Minibinder substitutions against a Helicobacter DUF1104 protein

The target is a DUF1104 domain-containing protein from an unclassified Helicobacter, and the sequence may cover just one domain. Its site is a helical surface where lysines lie among histidines and other aromatic residues.

Target sequence: MKKYFVCLFLLFATVCVADNWRDLNELHKDLKNVGLDDVQEKAVKKLFKQYHHQLKDWWKANGQTDALIMRFFSQEGFNIEEIKNKLNNIHHKKIKLDLDFLQELHSILNEEQRCKISKEFGEDD

Starting binder, 67 residues: SPLPVSAAQLAQLEEHKPEFASILEWITESSSSSEDEEDNEEFRRDYEDFEAFVEEQAALRARREAQ

Modelled complex:
């Protein structure tokens, strides 16, 4: 039981990291190779600092939200509407911060640079 | 006091530490202005805050598993 659980998580985590622009180690490596000028590089670094600040807070809040939900699950009064609201709130925050990041990155890059990034993350022409 | 995260959540948080550290190193390369230095110090504090949170969660789980 515990062995299957660990194997499942490792498999899931590996798949998500490998194929996603959310892998910031891969993204910044690709950004270093698209030919940013000095103005773009400064803007991208500032954007990454802002995004990582938001991600850090979100990672903490998401872990706490999941823990709190499991505390509710263990209790006699299991309020589905309250749990739904907490889950909607935390996931909506992630969607917003991710889309705000992509929108700002799009505005910093030119069309050729954007196309190069898209190809690196599995966008087929 | 914060609620303990699950073992799976802790493992994901532990994976974010080296990613965050790698980005911090890249961000601080060739920084030369005082505005950049202040922003970079704020970002370093974000990393330190995250690292402390992960260590706290690991300690909370270790205590529960010892009982």
């Amino acid at each position: 039981m515990k062995k299957y659980f660990v194997c499942l998580f490792l498999l899931f985590a590996t798949v998500c990291v490998a194929d996603n622009w959310r892998d910031l180690n891969e993204l910044h490596k690709d950004l270093k190779n698209v030919g940013l000028d000095d103005v773009q590089e400064k803007a991208v670094k500032k954007l990454f600092k802002q995004y990582h600040h938001q991600l850090k807070d979100w990672w903490k809040a998401n872990g706490q939200t999941d823990a709190l939900i499991m505390r509710f699950f263990s209790q006699e009064g299991f309020n589905i509407e309250e749990i739904k609201n907490k889950l909607n709130n935390i996931h909506h925050k992630k969607i917003k911060l991710d889309l705000d990041f992509l929108q700002e990155l799009h505005s910093i890059l030119n069309e050729e640079q954007r196309c190069k990034i898209s190809k690196e993350f599995g966008e087929d022409d | 006091s914060p609620l303990p995260v699950s073992a799976a959540q802790l493992a994901q948080l532990e994976e974010h530490k080296p990613e965050f550290a790698s980005i911090l190193e890249w961000i601080t390369e060739s920084s030369s202005s005082s505005e950049d230095e202040e922003d970079n110090e704020e970002f370093r504090r974000d990393y330190e805050d995250f690292e402390a949170f992960v260590e706290e969660q690991a300690a909370l789980r270790a205590r529960r598993e010892a009982q």

The binder meets the site mainly through two helices, and each variant is built on the running best. All structures and outcomes are computed, and none has experimental confirmation.

Variant 1. Leu13→Met vs. the running best, here the starting binder: predicted stronger. Both side chains lie against target Trp59 from the first helix, and flexible methionine may fit the ring better. Binder Gln9 also trades its hydrogen bond with target Asp66 for bonds to target Asn62 and the Trp59 backbone. Met13 is carried forward.

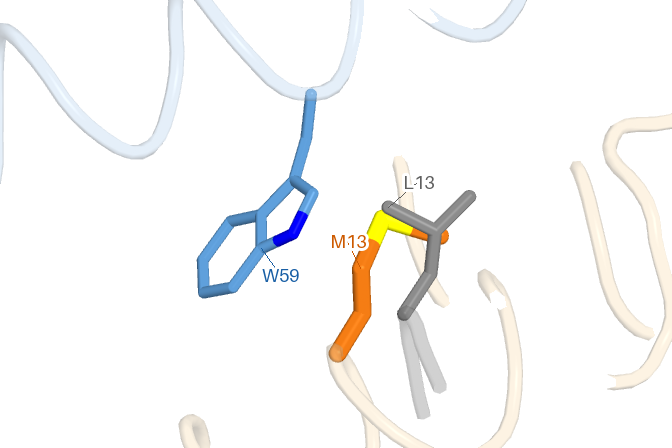
Leu13→Met beside target Trp59, with the old side chain in gray, the new one in orange and the target in blue. In every panel, a dashed line is a polar contact in that particular model; the text goes by what most predictions agree on, which may be fewer bonds.

Variant 2. Of the two, the running best and the His16→Phe variant, the better predicted binder is the running best. Phenylalanine touches target His52, Leu55 and Trp59 but cannot make histidine's hydrogen bond to His52. Binder Gln9 also loses its bond to the Trp59 backbone, and binder Asp49 its salt bridges to target Lys56 and Lys60, so the cost may arise away from position 16.

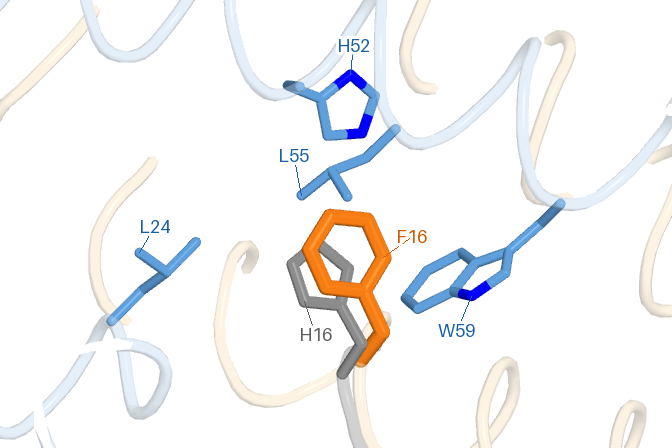
His16→Phe with target Leu24, His52, Leu55 and Trp59.

Variant 3. In the Ser1→Glu variant, binding is modelled as stronger than in the running best. Neither residue makes steady contact with the target, while the hydrogen bond to target His52 passes from binder His16 to binder Asp46. Added negative charge could suit the lysine-rich site, but the contacts do not explain the gain. Glu1 is kept.

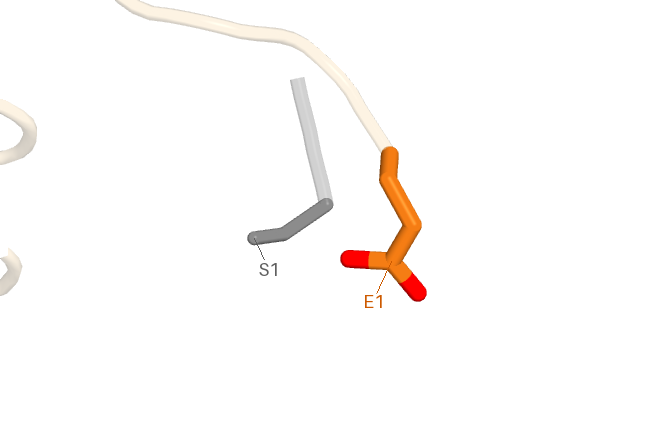
Ser1→Glu, with no target residue near enough to draw.

Variant 4. Phe43→Met vs. the running best: predicted much weaker. Methionine reaches the same target residues from the second helix, Lys49 and His52, but binder Gln9 loses its bonds to the target backbone. A flat, rigid ring probably seats the helix in a way that a flexible chain cannot.

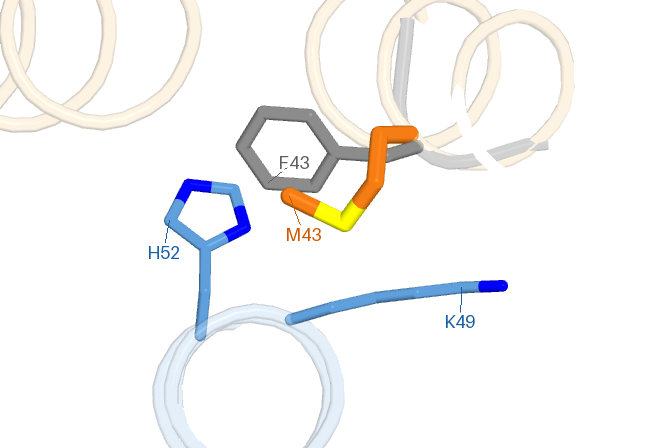
Phe43→Met with target Lys49 and His52.

Variant 5. Between the running best and the Glu19→Thr variant, the prediction favors the running best by a wide margin. Threonine removes a like-charge pairing with target Asp23, keeps contact with target Asn25 and adds target Leu24. Binder Gln9 loses its bond to the backbone of target Gly63. These changes do not readily explain so large a drop.

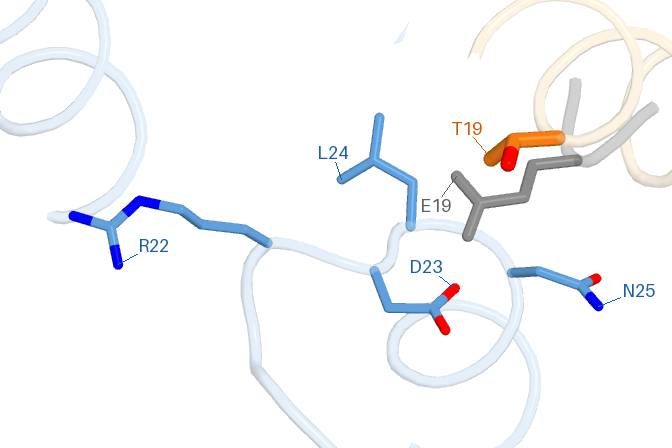
Glu19→Thr with target Arg22, Asp23, Leu24 and Asn25.

Variant 6. With Tyr47→Ile and Phe50→Asp together, binding is expected to be far weaker than in the running best. Both original rings rest against target His52, which Ile47 only grazes and Asp50 does not reach. Asp50 stays beside target Lys56 and forms a salt bridge with target Lys60, apparently a poor exchange for aromatic packing. The two effects cannot be separated.

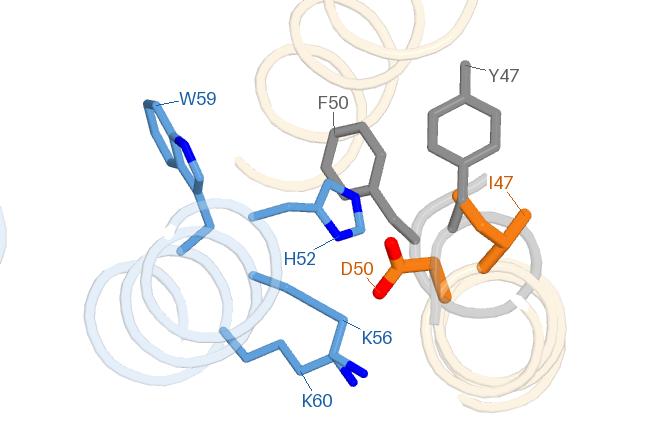
Tyr47→Ile and Phe50→Asp with target His52, Lys56, Trp59 and Lys60.

Variant 7. Pro4→Val vs. the running best: computed as weaker. Neither residue holds a steady target contact. Neighboring binder Leu3 gains contact with target Gly63 and Gln64, while binder Asp46 loses its bond to target His52. Proline may usefully stiffen this loop, though the contacts leave the cause open.

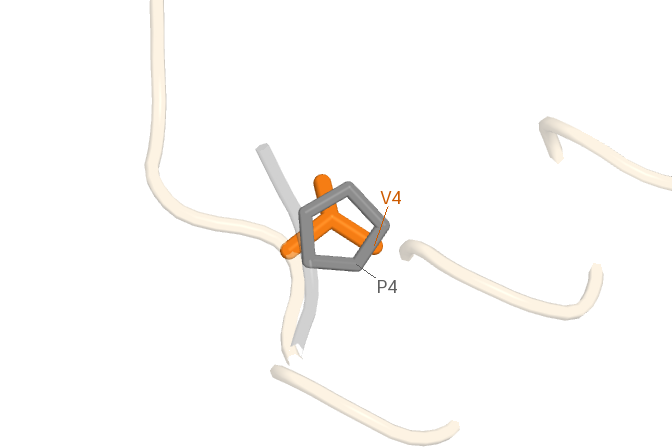
Pro4→Val, with no target residue near enough to draw.

Variant 8. Set against the double substitution His16→Ile and Glu19→Arg, the running best is the better predicted binder by far. Ile16 meets target Trp59, where histidine in the running best only brushes target Leu24 and Leu55. Arg19 skims target Arg22, Leu24 and Asn25 and forms no salt bridge with target Asp23. Binder Gln9 loses its hold on Trp59 and the target's Gly63 backbone. Either substitution could be responsible.

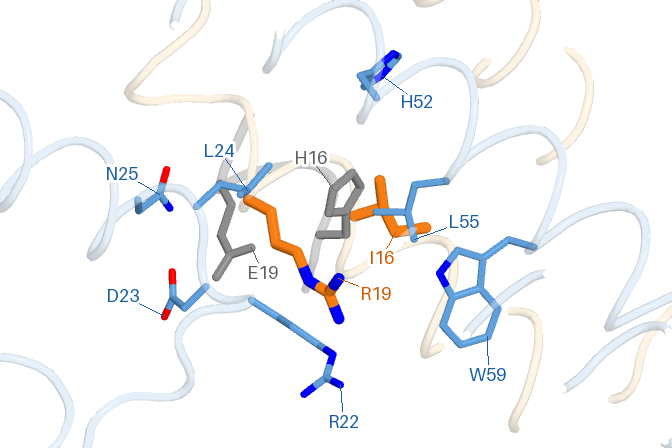
His16→Ile and Glu19→Arg with target Arg22 to Asn25, His52, Leu55 and Trp59.

Variant 9. In the Asp36→Glu variant, predicted binding is about as strong as in the running best. The salt bridge to target Lys42 disappears, and the longer acid makes only glancing contact with target Lys49. That bridge seems to contribute little, and Asp36 stays.

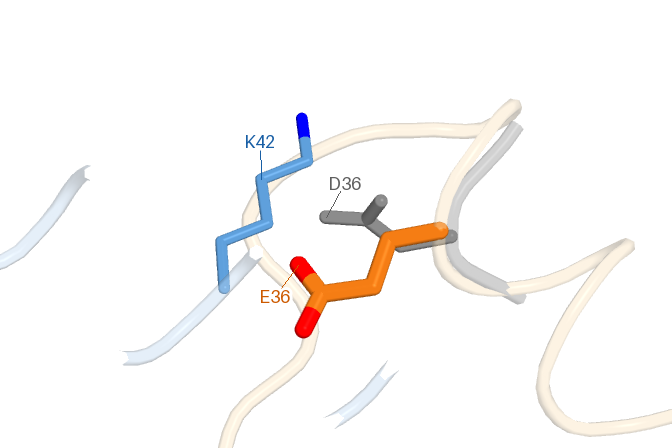
Asp36→Glu with target Lys42.

Variant 10. Gln9→Asp vs. the running best: predicted weaker. Glutamine lies against target Trp59 and hydrogen-bonds to target Asn62 and the Trp59 and Gly63 backbone. Aspartate is shorter, has no side-chain donor and brings its negative charge close to target Asp66. Lost bonds and repulsion plausibly both count, and binder Asp49 loses its salt bridges too.

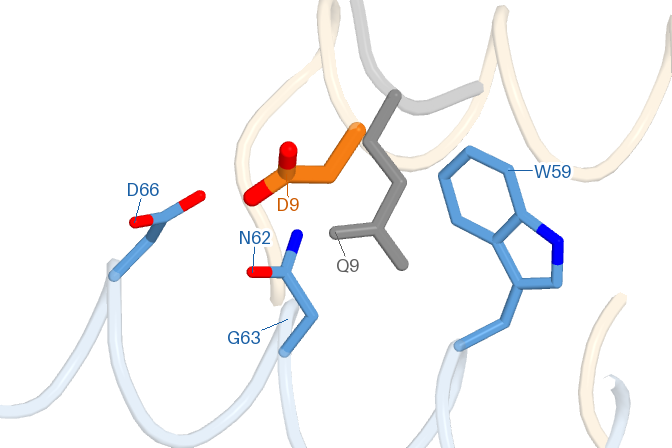
Gln9→Asp with target Trp59, Asn62, Gly63 and Asp66.

Variant 11. Of the running best and the variant pairing Glu19→Ile with Ile27→Val, the better modelled binder is the variant. Ile19 has no steady target contact, so the like-charge pairing with target Asp23 is gone. Position 27 keeps target Lys49 and exchanges target Phe48 for Lys45. Binder His16 regains its hydrogen bond to target His52 and settles against target Leu55, while binder Ile23 gains contact with His52. The first helix may sit better, but neither substitution can take the credit alone. Both are carried forward.

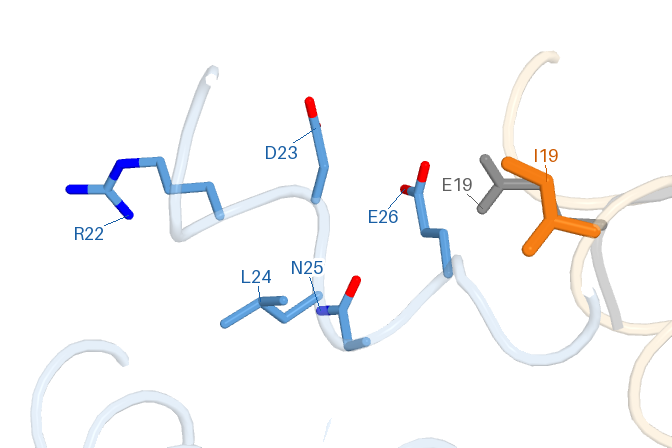
Glu19→Ile with target Arg22, Asp23, Leu24, Asn25 and Glu26.

Variant 12. In the Phe53→Tyr variant, binding is computed to be roughly as strong as in the running best. Either ring lies against target Lys60, and the added hydroxyl finds no target partner. Phe53 stays.

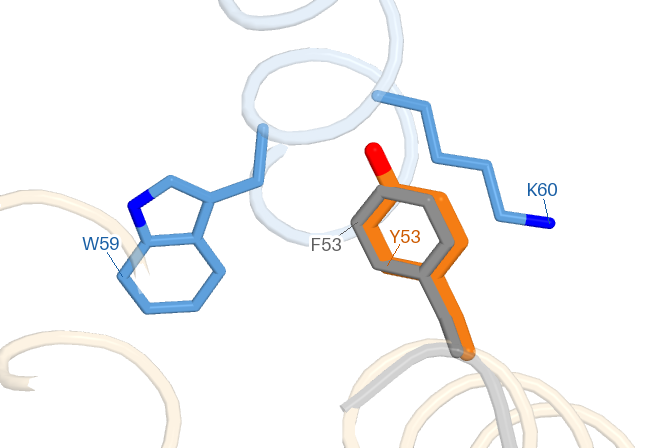
Phe53→Tyr with target Trp59 and Lys60.

Variant 13. Ile19→Thr with Val27→Tyr vs. the running best: predicted much weaker. Thr19 comes into contact with target Leu24 and Asn25, while Tyr27 keeps valine's partners, target Lys45 and Lys49. Binder Gln9, His16 and Ile23 lose links to the target's Trp59 backbone, Leu55 and His52, respectively. Variant 5 makes threonine the suspect, though this pair cannot settle it.

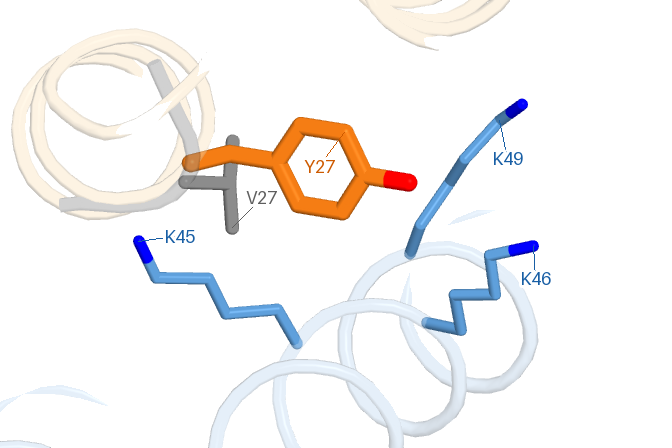
Val27→Tyr with target Lys45, Lys46 and Lys49.

Variant 14. Of the two, the running best and a His16→Phe variant made on this newer background, neither is the better predicted binder. The hydrogen bond to target His52 is lost, but the ring meets target Leu24, Leu55 and Trp59, and binder Phe20 gains contact with both leucines. Unlike in variant 2, the Gln9 and Asp49 interactions survive, which suggests that the cost of phenylalanine depends on its surroundings. His16 stays.

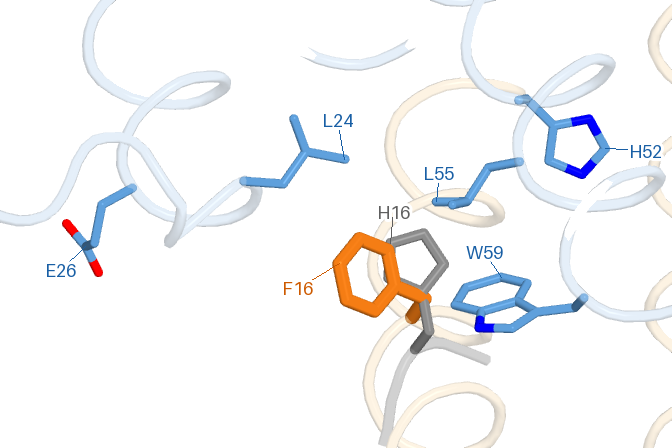
His16→Phe with target Leu24, Glu26, His52, Leu55 and Trp59.

Variant 15. With His16→Phe and Ile23→Val combined, binding is expected to be weaker than in the running best. Phe16 touches target His52 and Leu55, without histidine's hydrogen bond or its contact with target Trp59. Val23 keeps isoleucine's partners, target His28, Phe48 and His52. Since Phe16 alone makes little difference on this background, the loss points to valine, which may fill the space less well, or to the combination.

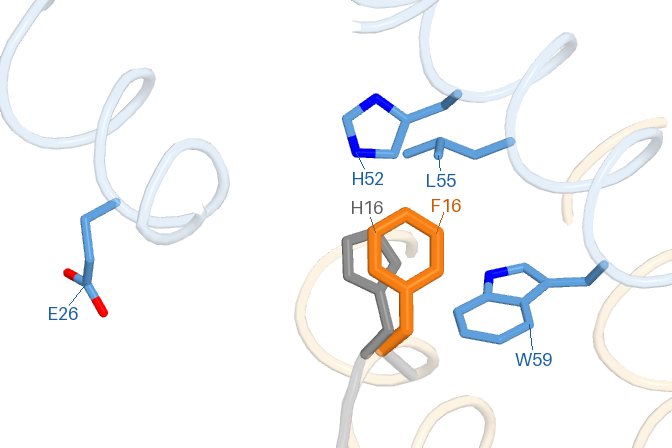
His16→Phe with target Glu26, His52, Leu55 and Trp59.

Variant 16. Ser22→Glu vs. the running best: equivalent in the prediction. Both side chains hydrogen-bond to target His28, and the extra length and charge bring no new contact. Ser22 stays.

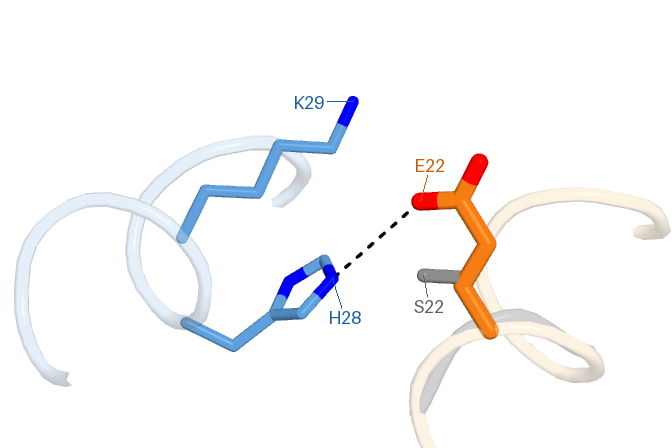
Ser22→Glu with target His28 and Lys29.

Variant 17. Between the running best and the variant with Ile19→Thr alone, the running best is predicted to bind far better. Where isoleucine has no steady contact, threonine again meets target Leu24 and Asn25. Binder Gln9 loses its bond to the target's Trp59 backbone, and binder His16 leaves target Leu55. Threonine may shift the first helix unfavorably, and it is enough to account for the drop in variant 13.

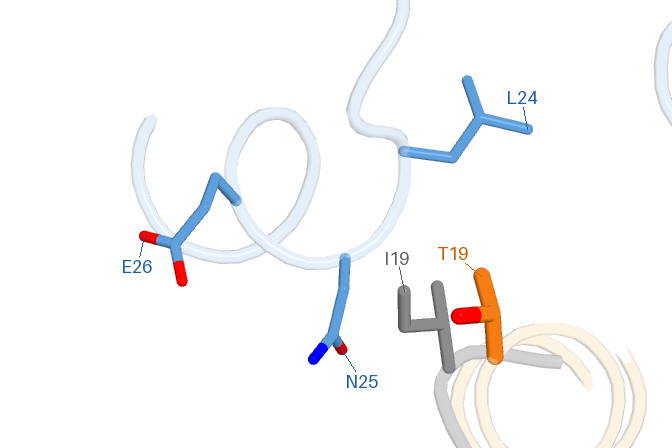
Ile19→Thr with target Leu24, Asn25 and Glu26.

Variant 18. With Val27→Tyr and Phe53→Tyr, modelled binding is about as strong as in the running best. Tyr27 retains target Lys45 and Lys49, and Tyr53 retains target Lys60. Lys49 exchanges its hydrogen bond with binder Asn40 for salt bridges with binder Asp39 and Glu42. Given variant 12, position 27 appears to tolerate a large ring without profiting from it. Neither substitution is kept.

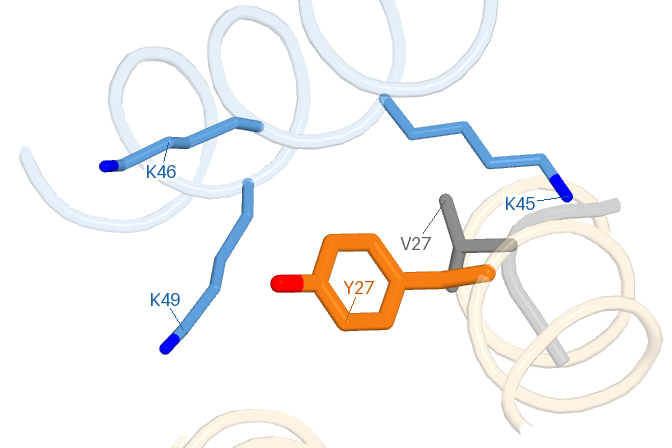
Val27→Tyr with target Lys45, Lys46 and Lys49.

The best design overall is variant 11, which carries Ser1→Glu, Leu13→Met, Glu19→Ile and Ile27→Val. It is predicted to bind far more strongly than the starting binder, and its interface is modelled with confidence.

Final binder: EPLPVSAAQLAQMEEHKPIFASILEWVTESSSSSEDEEDNEEFRRDYEDFEAFVEEQAALRARREAQ

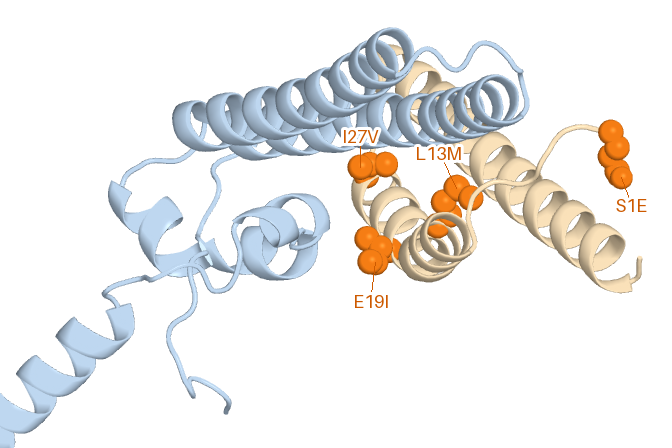
The whole final complex, with the target in pale blue, the binder in pale orange and side chains that differ from the start as orange spheres.

The predictions favor a binder that covers the target's rings and lysine side chains with well-fitted hydrophobic residues. Around target Trp59, they favor methionine at binder position 13 and a neutral hydrogen-bond donor, glutamine, at 9. Around target His52, they favor phenylalanine at 43 and, less certainly, isoleucine at 23 and aromatic rings at 47 and 50. Histidine at 16 is the safer choice, with phenylalanine matching it in only one background. Binder Trp26 spans target His28, Lys32, Val44, Lys45 and Phe48, and binder Asp46 and Asp49 pair with target Lys56, the latter also with Lys60, although none of these three is tested by substitution.

Away from steady contact, the predictions prefer Glu1, Pro4 and Ile19, the last as introduced alongside Val27. Positions 22, 27, 36 and 53 accept the alternatives tried. The predictions argue against threonine at 19, methionine at 43, aspartate at 9 beside target Asp66, and giving up the rings at 47 and 50 together, even for a new salt bridge.